User: The target is a peroxiredoxin family protein from Flavobacterium.

Target sequence: MNQNHTYGILGQIAPRWEVSHWINKYGELDNSIKFENYVGRIKVLFFFQNWCQGCHSVGFPSLVRMVTALGDTKDISFFAIQTVFEGQSQNTVEKTAINQTKYNLKIPFGHDSGDASTHFISKTMSAYRTGGTPWFVVIDRKGIVIFNDFHINSQNAIQYLQAL

Starting minibinder: QNPYFESQYQKLKERIEKSGDKKLLRLLEEAYRRYPFQLELIIDYLNEMSIEELREYFEQRYEDRYSQ

Co-folded model of the target and the binder:
């Protein structure tokens, strides 16, 4: 009965990434990508699943707007991660790369379908206590989660991230 | 200060005040004080929610934080 009743980790130190598969902004396998390489930067994370309609209709468009406006900003790094918790036969690692190309997003993409110890549920989903997908996280320069939710106002985000 | 955000926040607050739900109002006001960056980035979506959707939203994200 007694489940976790709250989503998110707002105000907490952001967890390190236990993502087993990364492609860099050029679409190349690069498992050297890790949280520690981005200490001191603002990090914007977008969690998706390939079959998720809201990810494609709202999530990715919002991410594209932010990356277009801020992708060359040296203090801000963007990441997309397919956080698989259902539909494992359709939310495949190949689809992670396909979506990077589909949206022309020159940012790292991660794929996290968990392992046997997590019953093939994304470790990232559990660590960030997400409500599902789409899910956005903003991590400040001190490593604190200052935003996490299903929806993000991309215009306000563009304005406010530059002011941080 | 963000005048657009403050205007949208006041619209939401007035709607919640009119509902008479004092717990929801307290949760909104606490979110405004503690997590303004979060609220600034979601306020437009909150203004599209019904009062019952707002109760669920705030309970799912904020209630446990204040009970401790």
């Amino acid at each position: 009965m007694n489940q976790n009743h709250t989503y998110g980790i707002l105000g907490q130190i952001a967890p390190r990434w236990e993502v087993s598969h990364w492609i860099n902004k050029y679409g190349e396998l690069d498992n050297s990508i890790k949280f520690e390489n981005y200490v001191g930067r603002i990090k914007v994370l977008f969690f998706f699943q390939n079959w998720c309609q809201g990810c494609h209709s709202v999530g990715f468009p919002s991410l594209v707007r932010m990356v277009t406006a801020l992708g060359d900003t040296k203090d801000i790094s963007f990441f997309a991660i397919q956080t698989v918790f259902e539909g494992q036969s359709q939310n495949t690692v190949e689809k992670t790369a396909i979506n990077q190309t589909k949206y022309n997003l020159k940012i790292p993409f991660g794929h996290d379908s968990g392992d046997a110890s997590t019953h093939f549920i994304s470790k990232t989903m559990s660590a960030y206590r997400t409500g599902g997908t789409p899910w956005f996280v903003v991590i400040d320069r001190k490593g604190i989660v200052i935003f996490n939710d299903f929806h993000i106002n991309s215009q306000n985000a563009i304005q406010y991230l530059q002011a941080l | 200060q963000n005048p657009y955000f403050e205007s949208q926040y006041q619209k939401l607050k007035e709607r919640i005040e009119k509902s008479g739900d004092k717990k929801l109002l307290r949760l909104l006001e606490e979110a405004y004080r503690r997590y303004p960056f979060q609220l600034e980035l979601i306020i437009d979506y909150l203004n599209e929610m019904s009062i019952e959707e707002l109760r669920e939203y705030f309970e799912q994200r904020y209630e446990d934080r204040y009970s401790q």

Every structure and binding effect discussed here is a computer prediction, not a measurement.

What does p.Leu41Val do to the binder?

Model: It makes a poorer predicted binder. Leu41, in helix 3, nestles among the target's Phe147, Ile152, Asn156, Ala157 and Tyr160 and forms a backbone hydrogen bond with its Asn153. Valine loses that bond and the contacts with Asn156 and Tyr160, so it is probably too short for this largely hydrophobic pocket.

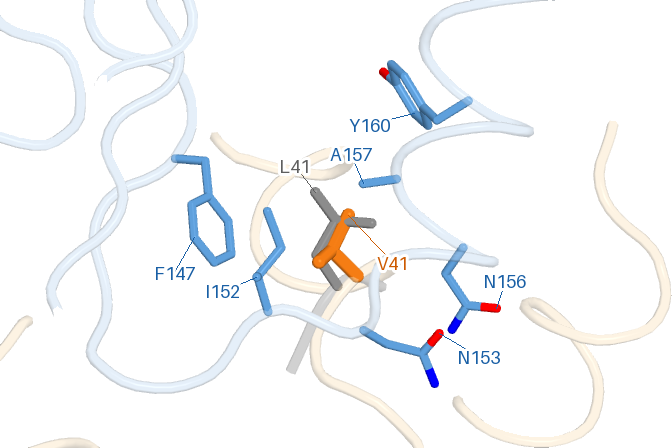
The p.Leu41Val swap by Phe147, Ile152 and Tyr160, with the old side chain gray, the new one orange and target residues blue. These views use one predicted model apiece and draw its polar contacts as dashes; only those that persist from model to model count as bonds in the text.

User: And p.Glu59Asp, in helix 4?

Model: This mutant outperforms the starting design in silico and becomes the baseline. Glu59 only grazes the target's His5 and Thr6, and the shorter aspartate, with the same charge, grazes just Thr6. These contacts don't explain the gain.

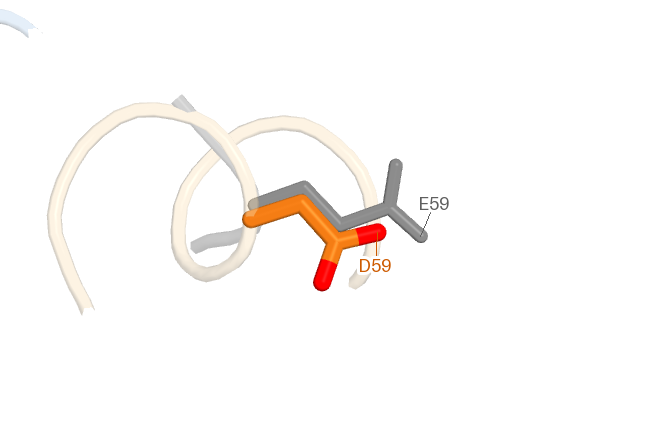
The p.Glu59Asp swap, with no target residue near enough to draw.

User: How does p.Tyr45Pro/p.Glu63Asp compare with that baseline?

Model: It is a far poorer predicted binder. Tyr45 rests against the target's His151, which proline hardly reaches, while loop position 63 has no lasting target contact either way. Proline cannot donate a backbone hydrogen bond and might distort helix 3, but the two swaps can't be separated here.

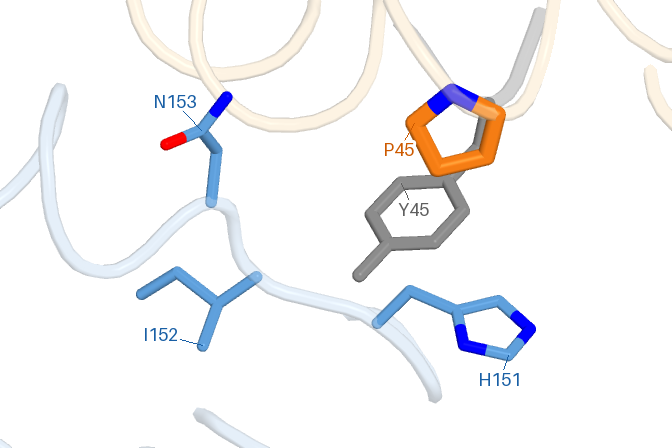
The p.Tyr45Pro swap near the target's His151, Ile152 and Asn153.

User: What about p.Gln38Trp/p.Asp59Gln?

Model: The pair underperforms badly in silico, and no reliable binding arrangement emerges. In the baseline, Gln38 of helix 3 lies against the target's Leu10 and Phe147 and hydrogen-bonds to its Asp149 and the backbone of Asn148. Bulky tryptophan is unlikely to reproduce those bonds, though giving up Asp59 may also contribute.

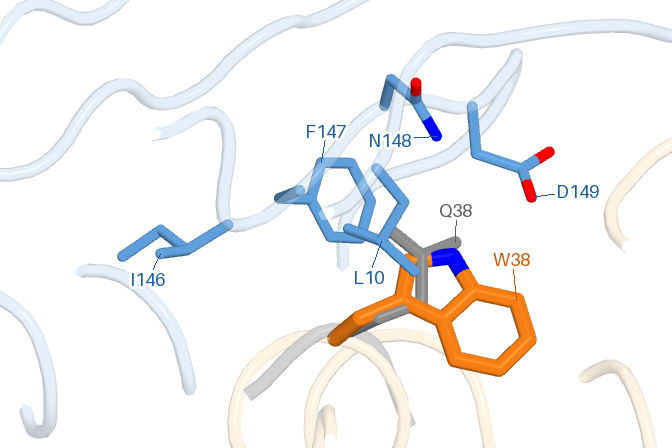
The p.Gln38Trp swap with the target's Leu10, Phe147, Asn148 and Asp149.

User: How does p.Tyr45Asp fare?

Model: It is a poorer predicted binder than the baseline. Aspartate only brushes the target's His151, where tyrosine sat snugly, and the binder's Ile42 loses contact with the target's Asp149. A small, charged side chain seems to cover this surface poorly.

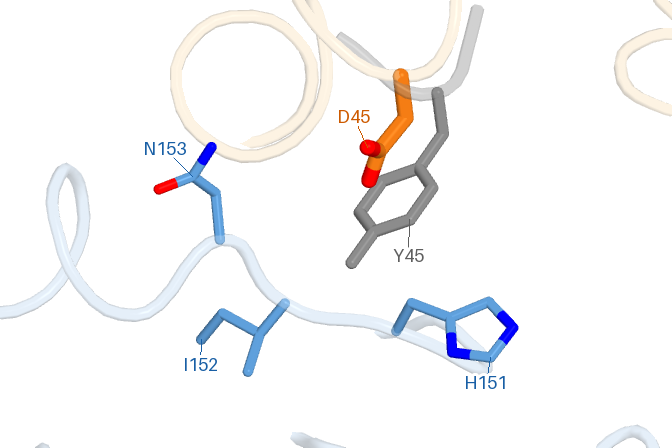
The p.Tyr45Asp swap beside the target's His151, Ile152 and Asn153.

User: What happens with p.Phe37Tyr/p.Gln38Lys?

Model: The mutant is a much poorer predicted binder, with no dependable placement on the target. Phe37, in helix 3, normally sits in a hydrophobic patch formed by the target's Val138, Ile146, Phe147, Tyr160, Leu161 and Leu164. Tyrosine may push a polar hydroxyl into that patch, and lysine cannot accept hydrogen bonds as Gln38 can. Either swap could be responsible.

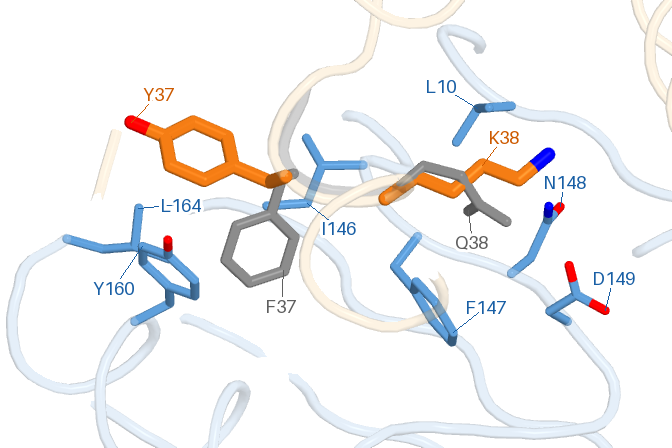
The p.Phe37Tyr/p.Gln38Lys mutant laid onto the baseline's pose, near the target's Ile146, Phe147, Asp149 and Leu164.

User: And p.Leu41Phe?

Model: It underperforms this baseline by a wide margin in silico. Phenylalanine keeps leucine's contacts and also reaches the target's Val138. However, the binder's Phe37 loses Val138, and its Asn2 loses both a hydrogen bond and close contact with the target's Tyr160. In this setting, the larger ring may fit at its neighbors' expense.

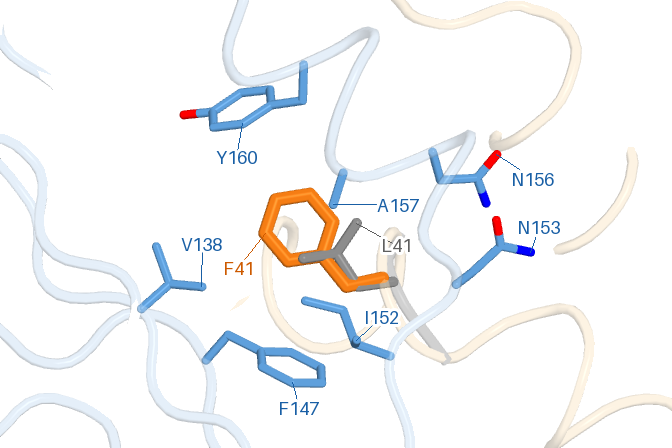
The p.Leu41Phe swap among the target's Val138, Phe147, Ile152 and Tyr160.

User: What does p.Glu40Tyr change?

Model: Predicted binding is about the same, so the baseline stays. Glu40, in helix 3, leans on the target's Tyr160 and hydrogen-bonds through its backbone to Asn156. Tyrosine keeps both interactions, fits closely against Asn156 and adds a hydrogen bond to the target's Gln159. The binder's Asn2 loses its hold on Tyr160, perhaps cancelling those gains.

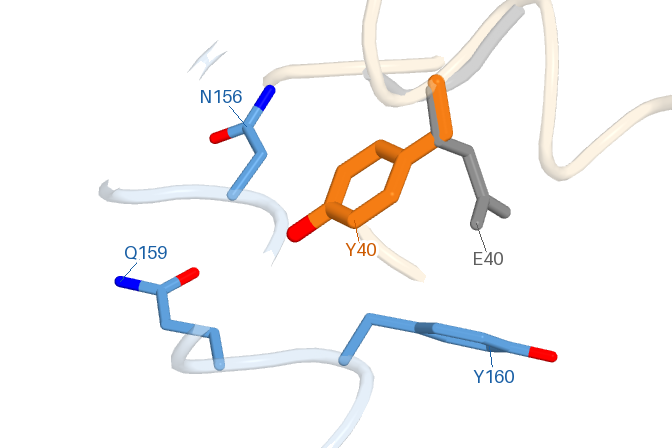
The p.Glu40Tyr swap next to the target's Asn156, Gln159 and Tyr160.

User: How about p.Leu41Lys?

Model: That is a far poorer predicted binder, and its position on the target becomes uncertain. Leucine's pocket is lined by the target's nonpolar Phe147, Ile152 and Ala157. Burying a charge there would mean stripping away its water with little in return, which likely explains the drop.

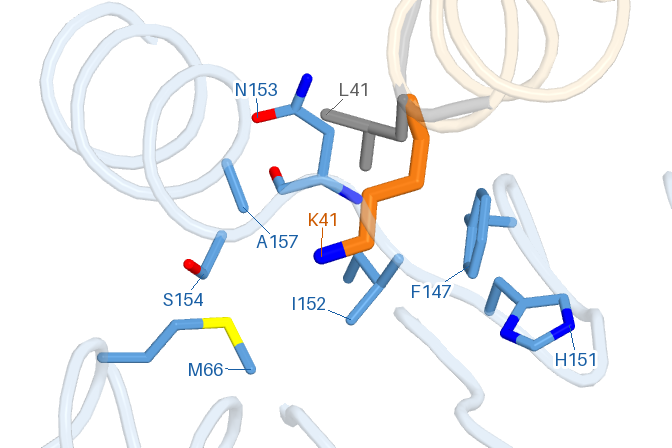
The p.Leu41Lys mutant laid onto the baseline's pose, near the target's Phe147, Ile152 and Ala157.

User: What is the effect of p.Arg61Glu?

Model: In silico it underperforms severely, yielding no trustworthy complex. Arg61, in helix 4, lies against the target's Asp149 and forms a salt bridge with it. Glutamate presumably turns that attraction into repulsion between two negative charges.

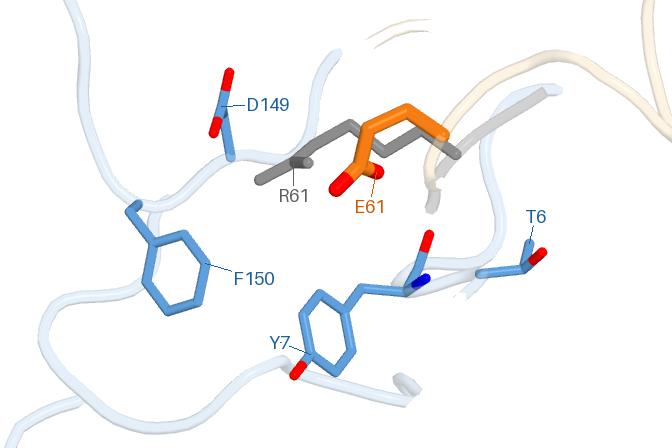
The p.Arg61Glu swap with the target's Tyr7, Asp149 and Phe150.

User: And p.Tyr35His/p.Glu40Leu?

Model: This is a better predicted binder, and both swaps join Asp59 in the new baseline. In its loop, His35 touches the target's Leu10 as tyrosine did. Leu40 keeps the backbone bond to the target's Asn156 and the contact with Tyr160, and now also presses against Asn156. The gain comes even though the binder's Phe37 loses the target's Val138 and Phe147. Leucine may suit the aromatic Tyr160 better than a charged side chain does, but neither swap appears alone to earn the credit.

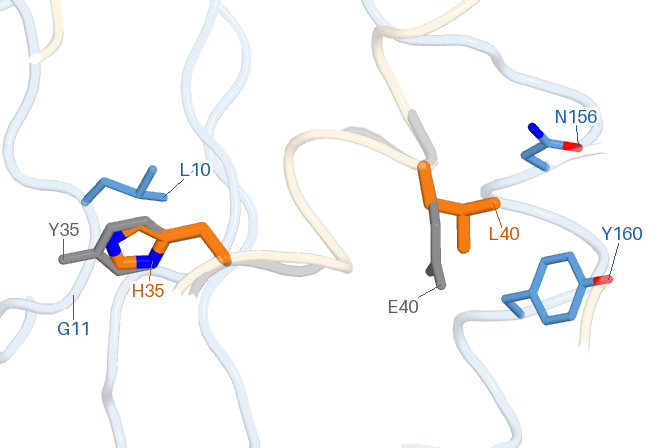
The p.Tyr35His/p.Glu40Leu swaps by the target's Leu10, Asn156 and Tyr160.

User: Against this baseline, how does p.Tyr45Val/p.Arg61His do?

Model: It falls far behind as a predicted binder. Val45 has no persistent target contact, whereas tyrosine had His151. His61 touches and hydrogen-bonds to the target's Asp149, but lacks arginine's salt bridge and its contact with the target's Tyr7. This mutant alone can't show which loss matters.

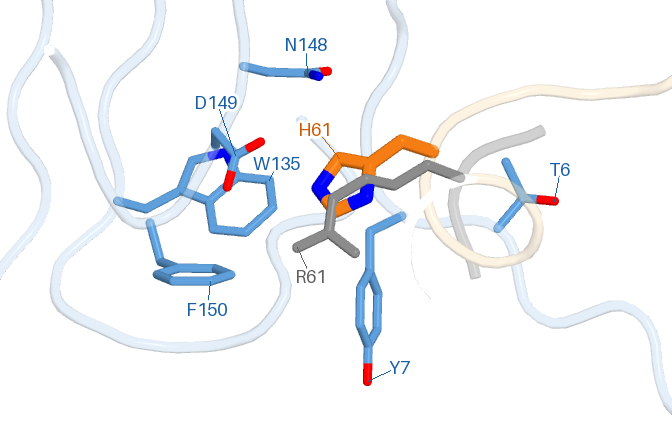
The p.Arg61His swap of this pair, near the target's Tyr7, Asn148 and Asp149.

User: What about p.Arg61His by itself?

Model: It too is a much poorer predicted binder, so this swap suffices for a large drop. Histidine only skims the target's Tyr7, Trp135, Asn148 and Asp149. Being shorter than arginine and mostly uncharged at neutral pH, it probably cannot replace the salt bridge.

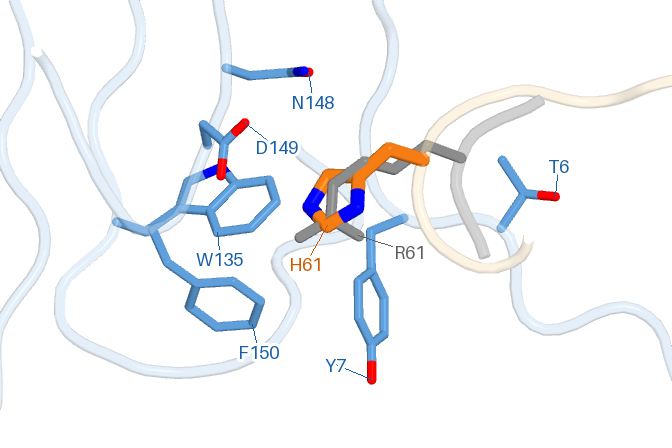
The lone p.Arg61His swap among the target's Tyr7, Trp135, Asn148 and Asp149.

User: And p.Tyr45Val by itself?

Model: It performs on a par with the baseline in silico and isn't carried forward. Valine now touches the target's Phe150 as well as His151, and the binder's Arg61 settles more closely against the target's Asp149. Position 45 apparently needs no aromatic ring, which points to His61 as the main problem in the pair.

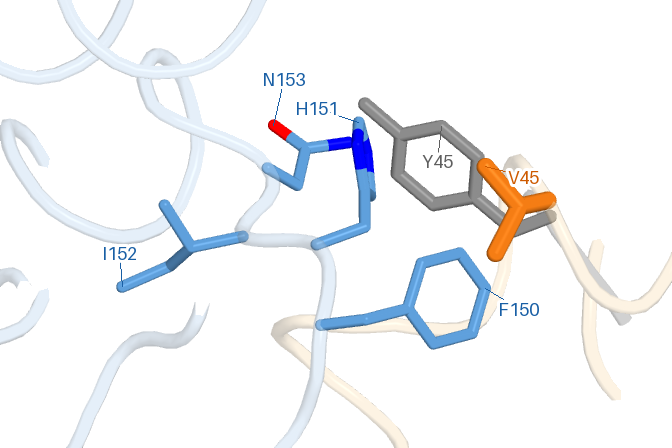
The p.Tyr45Val swap beside the target's Phe150 and His151.

User: What comes of p.Arg61His/p.Arg65Ile?

Model: The mutant underperforms heavily in silico. His61 again gives up the salt bridge for glancing contacts, and loop position 65 stays out of steady contact with the target as either residue. The binder's Phe37 regains the target's Val138, but that evidently doesn't make up for losing Arg61.

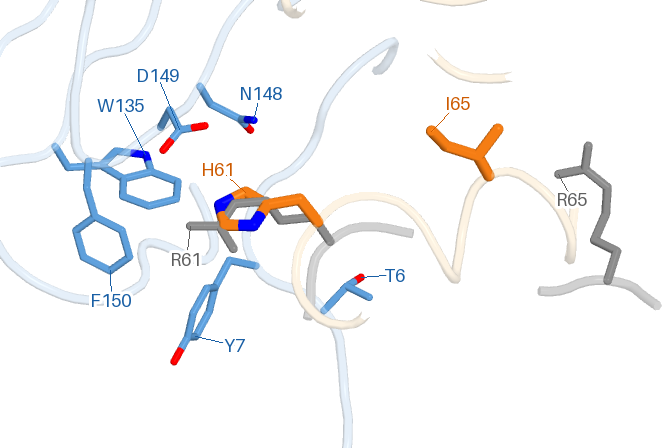
The p.Arg61His/p.Arg65Ile mutant, with the target's Tyr7, Trp135 and Asp149 drawn.

User: How does p.Gln38Ile turn out?

Model: It is a far poorer predicted binder, with no convincing docked structure. Isoleucine might suit the target's nonpolar Leu10 and Phe147, but its side chain cannot make glutamine's hydrogen bonds to Asn148 and Asp149. This single swap suggests those bonds are central, consistent with the tryptophan and lysine pairs.

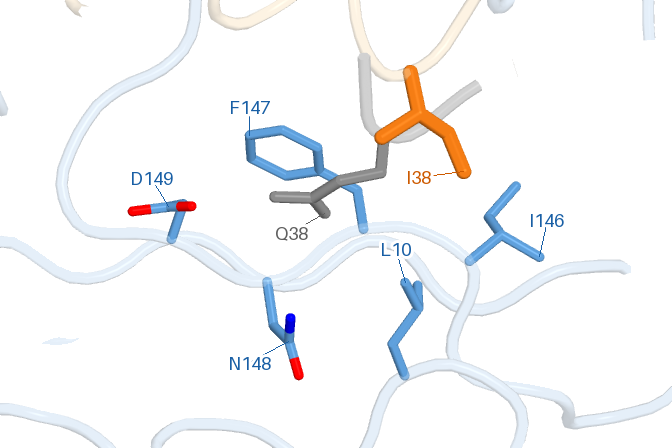
The p.Gln38Ile swap near the target's Leu10, Phe147, Asn148 and Asp149.

User: And p.Asp59Glu/p.Arg61Lys?

Model: The pair underperforms in silico, though less than the other mutants at position 61. Lysine keeps the salt bridge to the target's Asp149 and adds a hydrogen bond to the Asn148 backbone, but loses Tyr7. Retaining the positive charge probably limits the damage. Position 59 makes no steady contact with either residue, yet glutamate undoes an earlier gain, so lysine can't be assigned the whole loss.

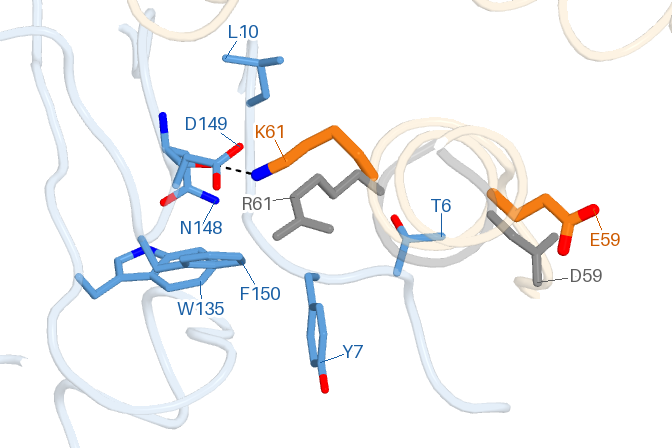
The p.Asp59Glu/p.Arg61Lys mutant, with the target's Tyr7, Asn148 and Asp149 drawn.

User: What does p.Leu41Phe do on the current baseline?

Model: Here predicted binding is essentially unchanged, and Leu41 stays. Phenylalanine keeps leucine's contacts and takes over the target's Leu161 from the binder's Phe37, while the binder's Tyr45 gains the target's Asn153. This time the binder's Asn2 keeps its hold on the target's Tyr160. The same swap was very costly before His35 and Leu40 arrived, so room for the ring seems to depend on its surroundings.

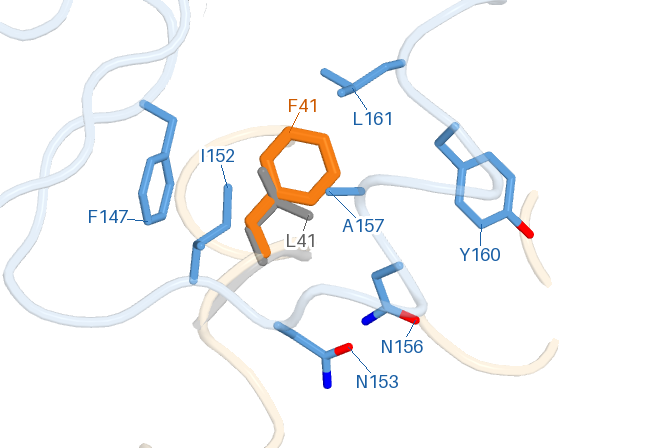
The p.Leu41Phe swap on this baseline, among the target's Phe147, Ile152, Ala157 and Leu161.

User: Which design is best overall?

Model: The one carrying p.Tyr35His/p.Glu40Leu/p.Glu59Asp. It is a far better predicted binder than the starting design, and its interface is modelled with confidence.

Final sequence: QNPYFESQYQKLKERIEKSGDKKLLRLLEEAYRRHPFQLLLIIDYLNEMSIEELREYFDQRYEDRYSQ

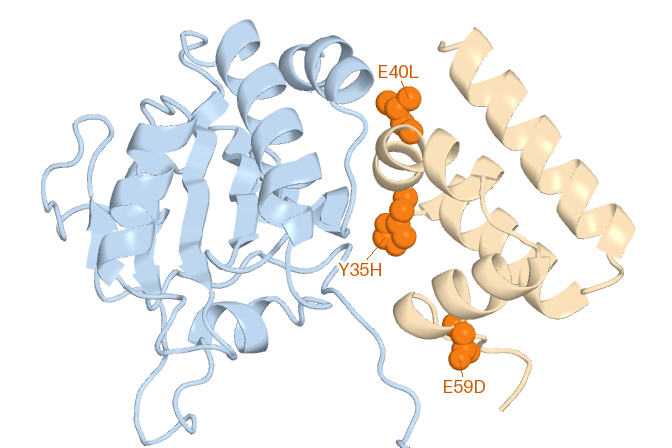
The whole final complex, with the target pale blue, the binder pale orange and the side chains that differ from the start as orange spheres.

User: So what does this target want from a binder?

Model: The predictions favor hydrophobic anchors beside a polar network centered on the target's Asp149. In helix 3, they favor leucine at 41 for the pocket around the target's Phe147, Ile152 and Ala157. Phe37 covers the target's Ile146, Leu161 and Leu164, though it is never swapped alone. Glutamine at 38 hydrogen-bonds to the target's Asn148 and Asp149. From helix 4, arginine at 61 supplies the salt bridge to Asp149, which the binder's Tyr57 also hydrogen-bonds.

Around this core, the predictions favor His35 and Leu40 together, and Asp59 for reasons the contacts leave open. Position 45 accepts tyrosine or valine against the target's His151.

They argue against shortening or charging position 41, removing Gln38's hydrogen bonds, losing the positive charge at 61, and placing aspartate or probably proline at 45. Extra bulk at 41 is at best neutral, and added contacts may bring no predicted gain when neighbors lose theirs.